Changing a nanobody against a DUF5615 domain-containing protein

The nanobody covers a patch of this DUF5615 domain-containing protein made up of the strand at the end of its chain, a neighbouring helix and nearby loops. The surface mixes hydrophobic side chains, charged groups and accessible backbone. Nothing here is measured in a lab: both structures and outcomes are computed predictions.

Target sequence: MRQKIRFCADEHVAKAVVRGLRQRGVDVLTVLEAGMLGAPDEEHVRRARNEGRVIFTQDDDFLRLHAAGVDHRGIVYAPQQTPVSDIIRGLMLIHQVLDAEEMYGQIEFL

Starting nanobody: QVQLQESGGGLVQAGGSLRLSCAASGSVSSFRLVGWYRQAPGKQREFVAISNSKRSHDAGSVKGRFTISRDNAKNTVYLQMNSLEPEDTAVYYCNVQYRRRSYWGQGTQVTVSA

This is the structural model for those sequences.
């Protein structure tokens, strides 16, 4: 069965992005809500993987983890200066076009 | 199936420049993400630069010195490396994502001497 993408946002993602996605019916969990504030990035990736969530981040350390071979259910990366509206639009497009299985192990760059 | 072949590596003195090329068997315009990665002896492979159709991002360790680009007509991805330092010594790998699969080249050695 194909499943909709569910996101996990790291602690640096603007609250407006999280609100905008939730207002549009997208399941987003924050690091704070997961009780993972202060945890190493590797642990965040592991938890997101175990919960079947695609990571959205503006921290390129997650690209380093991908390059090092750390397993994940998908990472969407946007540079720090990316406007909130462009992030929301990009994540909504990914959510509309791809399912969770299609994001496994993949990087999307907004 | 995409096949990738890197070239352009070699020995260069510190402060010098090299341009790496990655020739692809498929259409480069169809690749959603292209990237360069590197692995130094005894270290994990690390991210160097990625690009989609609109923009690029490079790692902090190479910020401002390396530029990823692509030429769709030649089906080739490039990495322009300037102001090279001995710490840039590594095998450099091209990577593309196409149709939900990831493809790697065999790598090209870059050696930067003091």
């Amino acid at each position: 069965m194909r499943q909709k993408i569910r996101f996990c946002a790291d602690e640096h993602v603007a609250k407006a992005v999280v609100r905008g996605l939730r207002q549009r019916g997208v399941d987003v969990l924050t690091v704070l809500e997961a009780g993972m504030l202060g945890a190493p990035d590797e642990e965040h990736v592991r938890r997101a993987r175990n919960e079947g969530r695609v990571i959205f981040t503006q921290d390129d350390d997650f690209l380093r983890l991908h390059a090092a071979g750390v397993d994940h259910r998908g990472i969407v990366y946007a540079p720090q200066q990316t406007p909130v509206s462009d992030i929301i639009r990009g994540l909504m497009l990914i959510h509309q076009v791809l399912d969770a299985e299609e994001m496994y192990g993949q990087i999307e760059f907004l | 199936q995409v096949q990738l072949q890197e070239s352009g590596g070699g020995l260069v003195q510190a402060g010098g420049s090299l341009r790496l090329s990655c020739a692809a068997s498929g259409s480069v315009s169809s690749f959603r993400l292209v990237g360069w990665y590197r692995q130094a002896p005894g270290k994990q492979r690390e991210f160097v630069a990625i690009s989609n159709s609109k923009r690029s991002h490079d790692a902090g360790s190479v910020k401002g010195r390396f530029t990823i680009s692509r030429d769709n007509a030649k089906n080739t991805v490039y990495l322009q490396m300037n102001s090279l330092e001995p710490e840039d010594t590594a095998v450099y790998y091209c990577n593309v994502q196409y149709r939900r699969r990831s493809y790697w080249g065999q790598g090209t050695q870059v050696t930067v001497s003091a």

Positions are numbered sequentially along each chain, not by an antibody scheme. Every change is in the binder, and each design is compared with the parent, the best design up to that point.

1. What happens with H to V at position 57, in CDR2? Result: The design ranks worse. The histidine hydrogen-bonds to target D60 and Y77 and rests against Y77 and F109. Valine is shorter and cannot form those bonds, a plausible cost, though the model finds no reliable placement for this variant.

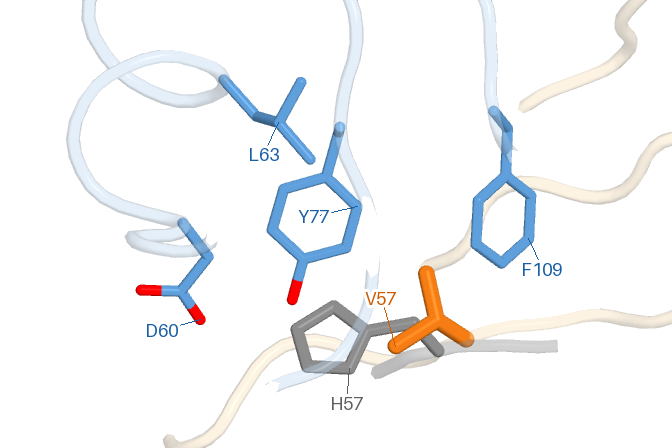
H to V at position 57 near target D60, L63, Y77 and F109, with the old side chain in gray, the new one in orange and target residues in blue. In every panel, a dashed line is a polar contact in that particular model; the text goes by what most predictions agree on, which may be fewer bonds.

2. How does N to W at position 52, also in CDR2, compare? Result: Predicted affinity falls. The asparagine lies against target F109 and hydrogen-bonds to its backbone. Tryptophan leaves the binding arrangement uncertain, perhaps because its bulky rings cannot reproduce that close polar fit.

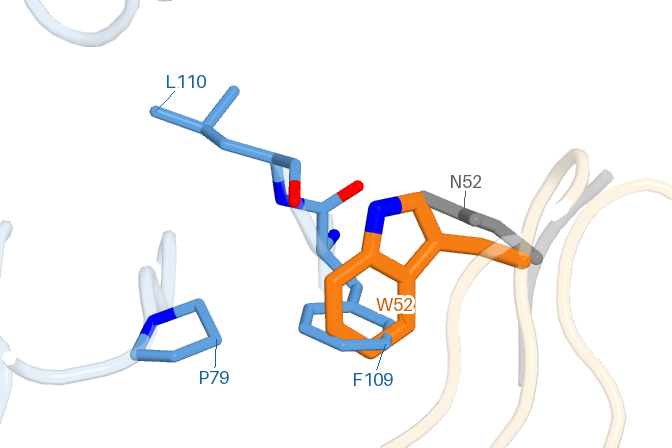
N to W at position 52, laid onto the parent's pose, near target P79, F109 and L110.

3. What about N to V at position 52? Result: This ranks far worse, and the complex cannot be modelled with confidence. Valine is near asparagine in size but has no side-chain group to bond with the backbone of target F109, which suggests that size alone is not enough.

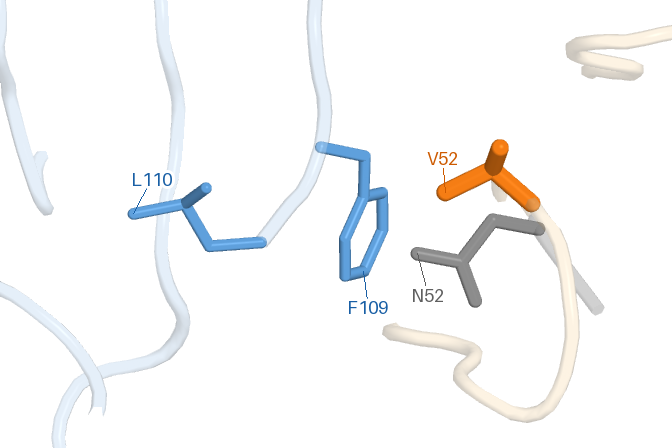
N to V at position 52, with target F109 and L110.

4. What follows from L to V at position 33, in CDR1, together with K to V at position 54, in CDR2? Result: Predicted affinity rises, and this design becomes the parent. Leucine 33 touches target I107 and F109, while the shorter valine also meets E108 between them. Neither residue at 54 makes a lasting target contact.

Elsewhere, the binder's framework engages the helix more fully: Y37 meets target L63, Q44 hydrogen-bonds to target R64, and R45 leans on target A67. Hydrogen bonds from binder H57 to target D60 and from binder Q97 to target Q106 disappear. The nanobody may be settling slightly differently, but this design alone cannot assign credit to either change.

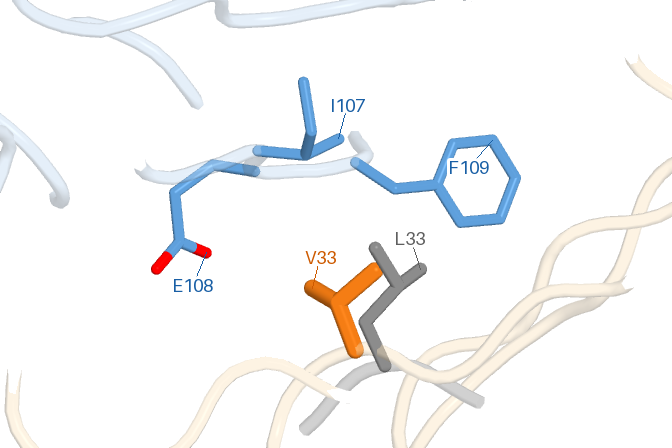
L to V at position 33, with target I107, E108 and F109.

5. How do I to G at position 50, in CDR2, and Y to F at position 98, in CDR3, fare together? Result: The design ranks far worse, with no dependable model of the complex. Isoleucine 50 sits against target F109, whereas tyrosine 98 only grazes target Q106. Removing a hydrophobic side chain beside the F109 ring seems the likelier cause, but the changes are not separated.

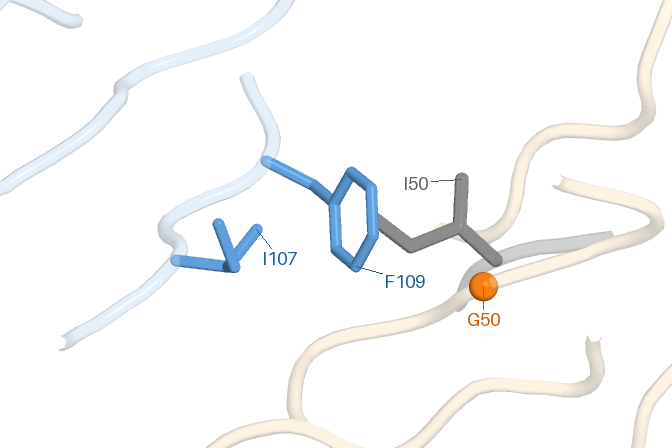
I to G at position 50, with target I107 and F109.

6. What is the effect of S to T at position 56, in CDR2, with R to G at position 100, in CDR3? Result: Predicted affinity falls. Serine and threonine at 56 both just brush target F109. Glycine 100 keeps the backbone hydrogen bond to target Q106 but loses the arginine's packing and salt bridge with target E101. Binder S102 also loses its hydrogen bond to target H66. These losses could matter, though either change may be responsible for the fall.

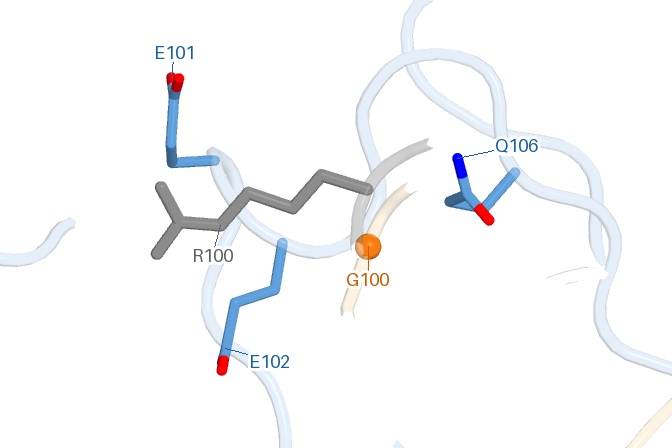
R to G at position 100, with target E101, E102 and Q106.

7. What does S to D at position 102, in CDR3, do? Result: It ranks better and is carried forward. Serine and aspartate both hydrogen-bond to target H66, so the partner is unchanged. A negatively charged acceptor may suit the histidine better, especially if that ring carries some positive charge.

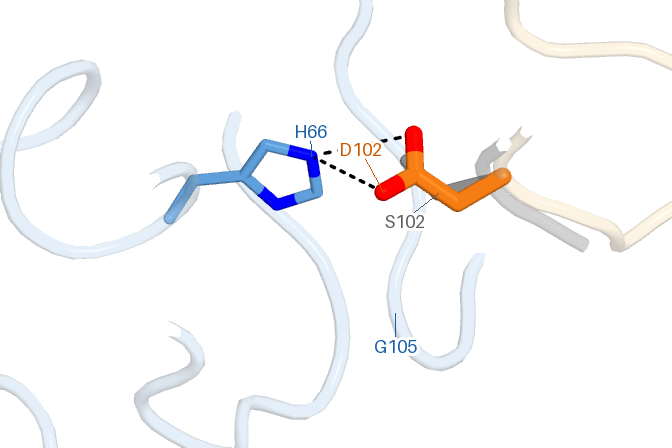
S to D at position 102, with target H66 and G105.

8. What happens with V to L at position 33, restoring the starting residue? Result: Predicted affinity falls. Leucine keeps contact with target I107 and F109 but loses E108. Because V54 stays in place, this isolates a benefit of valine at 33, whose compact shape probably fits the strand more closely.

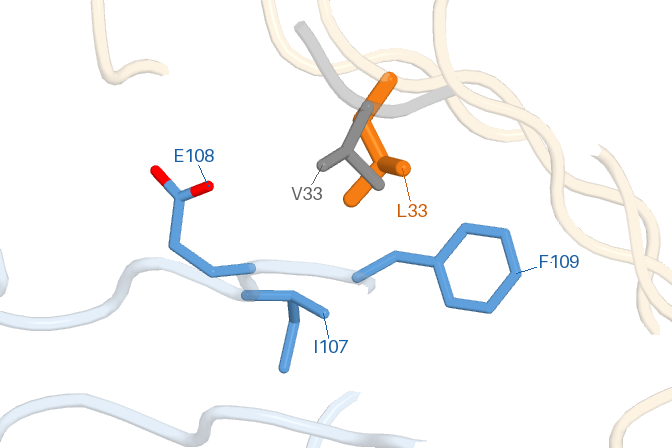
V to L at position 33, with target I107, E108 and F109.

9. How does R to G at position 101, in CDR3, turn out? Result: Predicted affinity rises, making this the new parent. Both residues have only glancing contact with target Q106, so the contacts do not explain the gain. Extra loop flexibility or the removal of a positive charge might contribute.

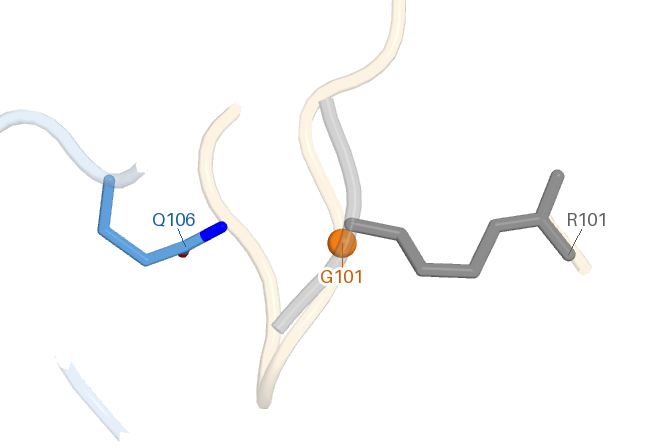
R to G at position 101, with target Q106.

10. What comes of D to N at position 102? Result: The design ranks far worse. In the parent, aspartate both hydrogen-bonds to target H66 and nestles against it, while asparagine retains only the bond. Since neutral serine and asparagine each trail aspartate, the negative charge appears to matter.

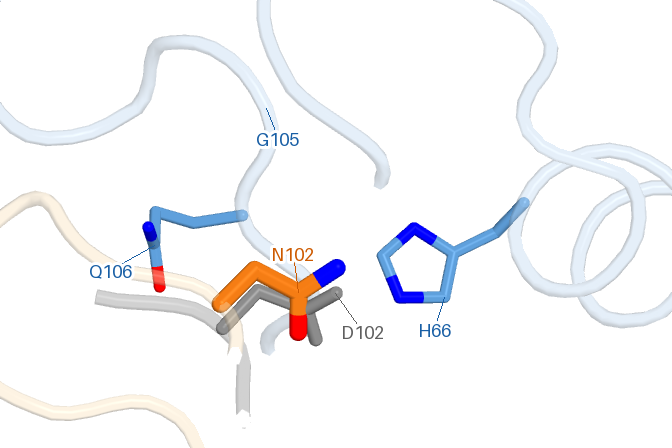
D to N at position 102, with target H66, G105 and Q106.

11. How does N to M at position 52 fare? Result: Predicted affinity falls sharply, and the model cannot place the binder reliably. Methionine is flexible and could in principle lie along target F109, but it is a poor substitute for an amide that bonds to the backbone there.

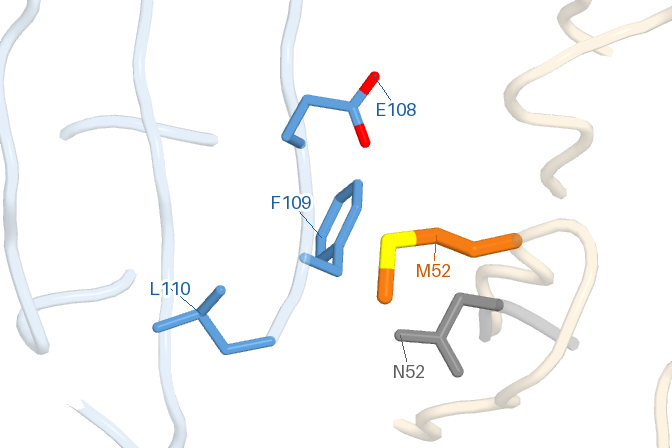
N to M at position 52, with target E108, F109 and L110.

12. What about R to N at position 32, in CDR1? Result: The ranking is essentially unchanged, and the parent stays. Arginine forms a salt bridge with target E108 and a hydrogen bond to target Q106. Asparagine instead hydrogen-bonds to E108, suggesting that a neutral polar contact is sufficient here.

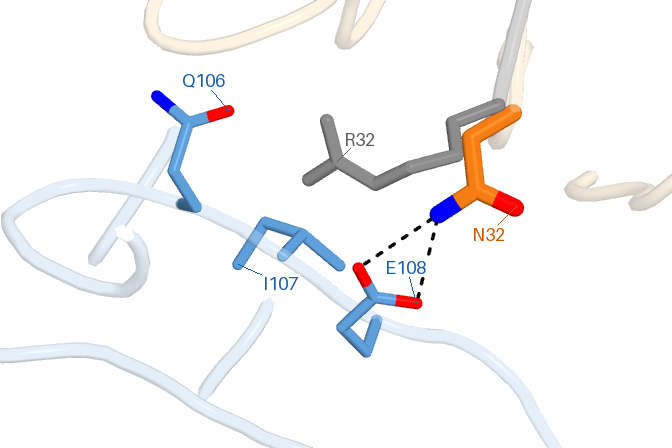
R to N at position 32, with target Q106, I107 and E108.

13. What is the effect of H to F at position 57? Result: It ranks far worse. Phenylalanine preserves the histidine's contacts with target Y77, P79 and F109 but loses the hydrogen bond to Y77. A new backbone bond from binder G101 to target Q106 does not compensate. Taken with the valine design, this suggests that position 57 needs hydrogen bonding as well as bulk.

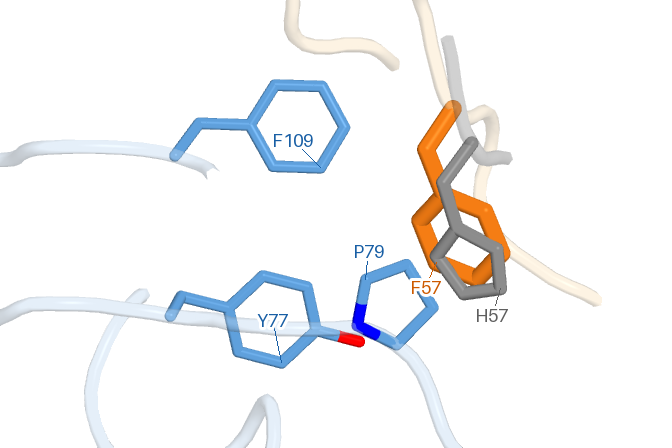
H to F at position 57, with target Y77, P79 and F109.

14. What does N to Y at position 52 do? Result: Predicted affinity falls steeply, and the bound arrangement is uncertain. Tyrosine can hydrogen-bond, but its hydroxyl sits much farther out than asparagine's amide. All the replacements tried here are consistent with a need for a short polar group next to the backbone of target F109.

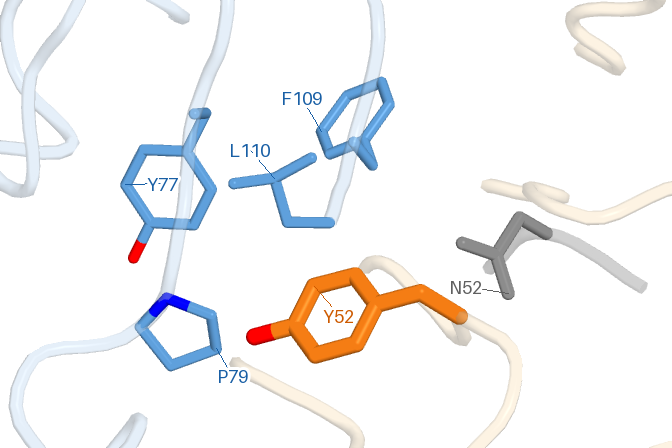
N to Y at position 52, with target Y77, P79, F109 and L110.

15. How does I to V at position 50 compare? Result: The design ranks far worse. Valine still touches target F109, but nearby contacts rearrange. Binder V33 loses target I107, binder R55 loses its bond to the backbone of target L110, and binder H57 bonds to that backbone instead of target Y77. Binder Q44 gains packing with target R64. Isoleucine's extra carbon may hold the surrounding fit in place, which would also agree with the glycine design.

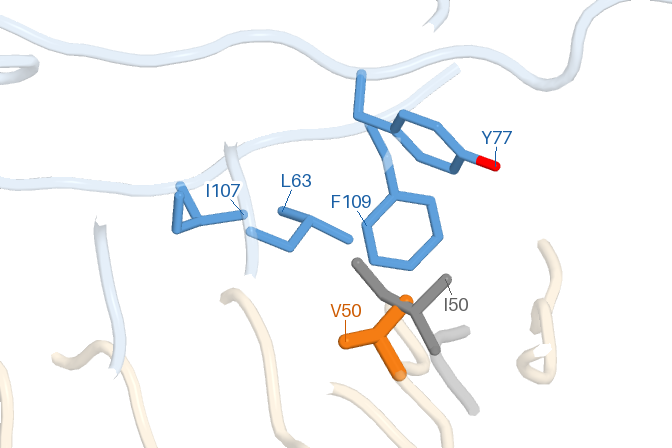
I to V at position 50, with target L63, Y77, I107 and F109.

16. What happens with S to T at position 56 on its own? Result: Predicted affinity falls. Either residue only skims target F109, so the contacts offer no explanation. This change could account for some or all of the fall in design 6, leaving the cost of glycine at 100 unresolved.

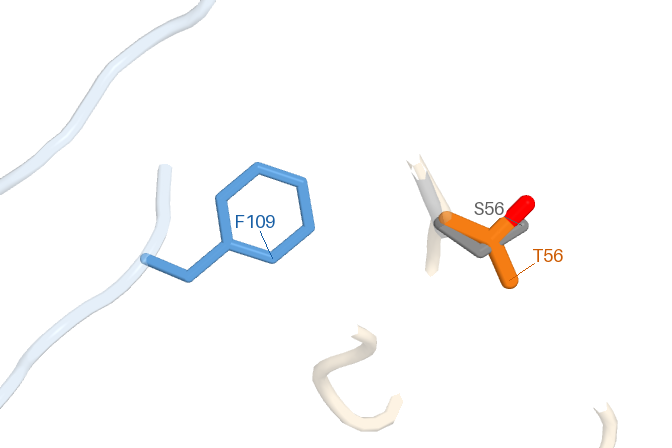
S to T at position 56, with target F109.

17. What follows from S to D at position 56 together with D to G at position 102? Result: The pair ranks far worse and yields no trustworthy placement. Glycine removes the side chain that bonds to and rests against target H66, while aspartate adds charge at a position on the fringe of target F109. Both positions are sensitive in other designs, so neither change can take the blame alone.

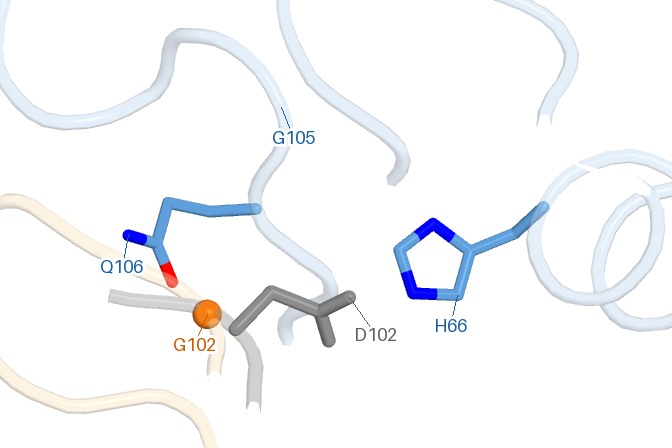
D to G at position 102, with target H66, G105 and Q106.

The best design overall is design 9, which ranks far better than the start and has a confidently predicted interface. It carries L to V at position 33, K to V at position 54, R to G at position 101 and S to D at position 102.

Final nanobody: QVQLQESGGGLVQAGGSLRLSCAASGSVSSFRVVGWYRQAPGKQREFVAISNSVRSHDAGSVKGRFTISRDNAKNTVYLQMNSLEPEDTAVYYCNVQYRRGDYWGQGTQVTVSA

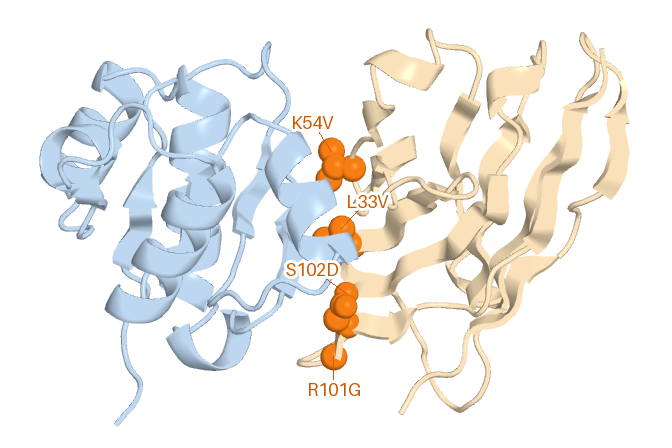
The whole final complex, with the target in pale blue, the binder in pale orange and side chains that differ from the start as orange spheres.

What does this target want from a binder? The predictions favor a close fit around target F109 and its strand: compact valine at binder position 33, full-length isoleucine at 50, asparagine at 52 to bond with the backbone, and histidine at 57 to combine ring packing with a bond to target Y77. Binder R55, Q97 and R100 add bonds to the target's backbone, though their individual worth is not established.

On the helix, the predictions favor negatively charged aspartate at binder position 102, facing target H66. Framework residues Y37, Q44, R45, F47 and W104 also cover that helix but are untested. Glycine is preferred to arginine at 101, position 32 accepts either arginine or asparagine, and valine at 54 has no demonstrated benefit of its own.

The changes to avoid, by these predictions, are lengthening 33 to leucine, shrinking 50, putting hydrophobic or aromatic residues at 52, removing hydrogen bonding at 57, replacing serine with threonine at 56 and neutralizing 102.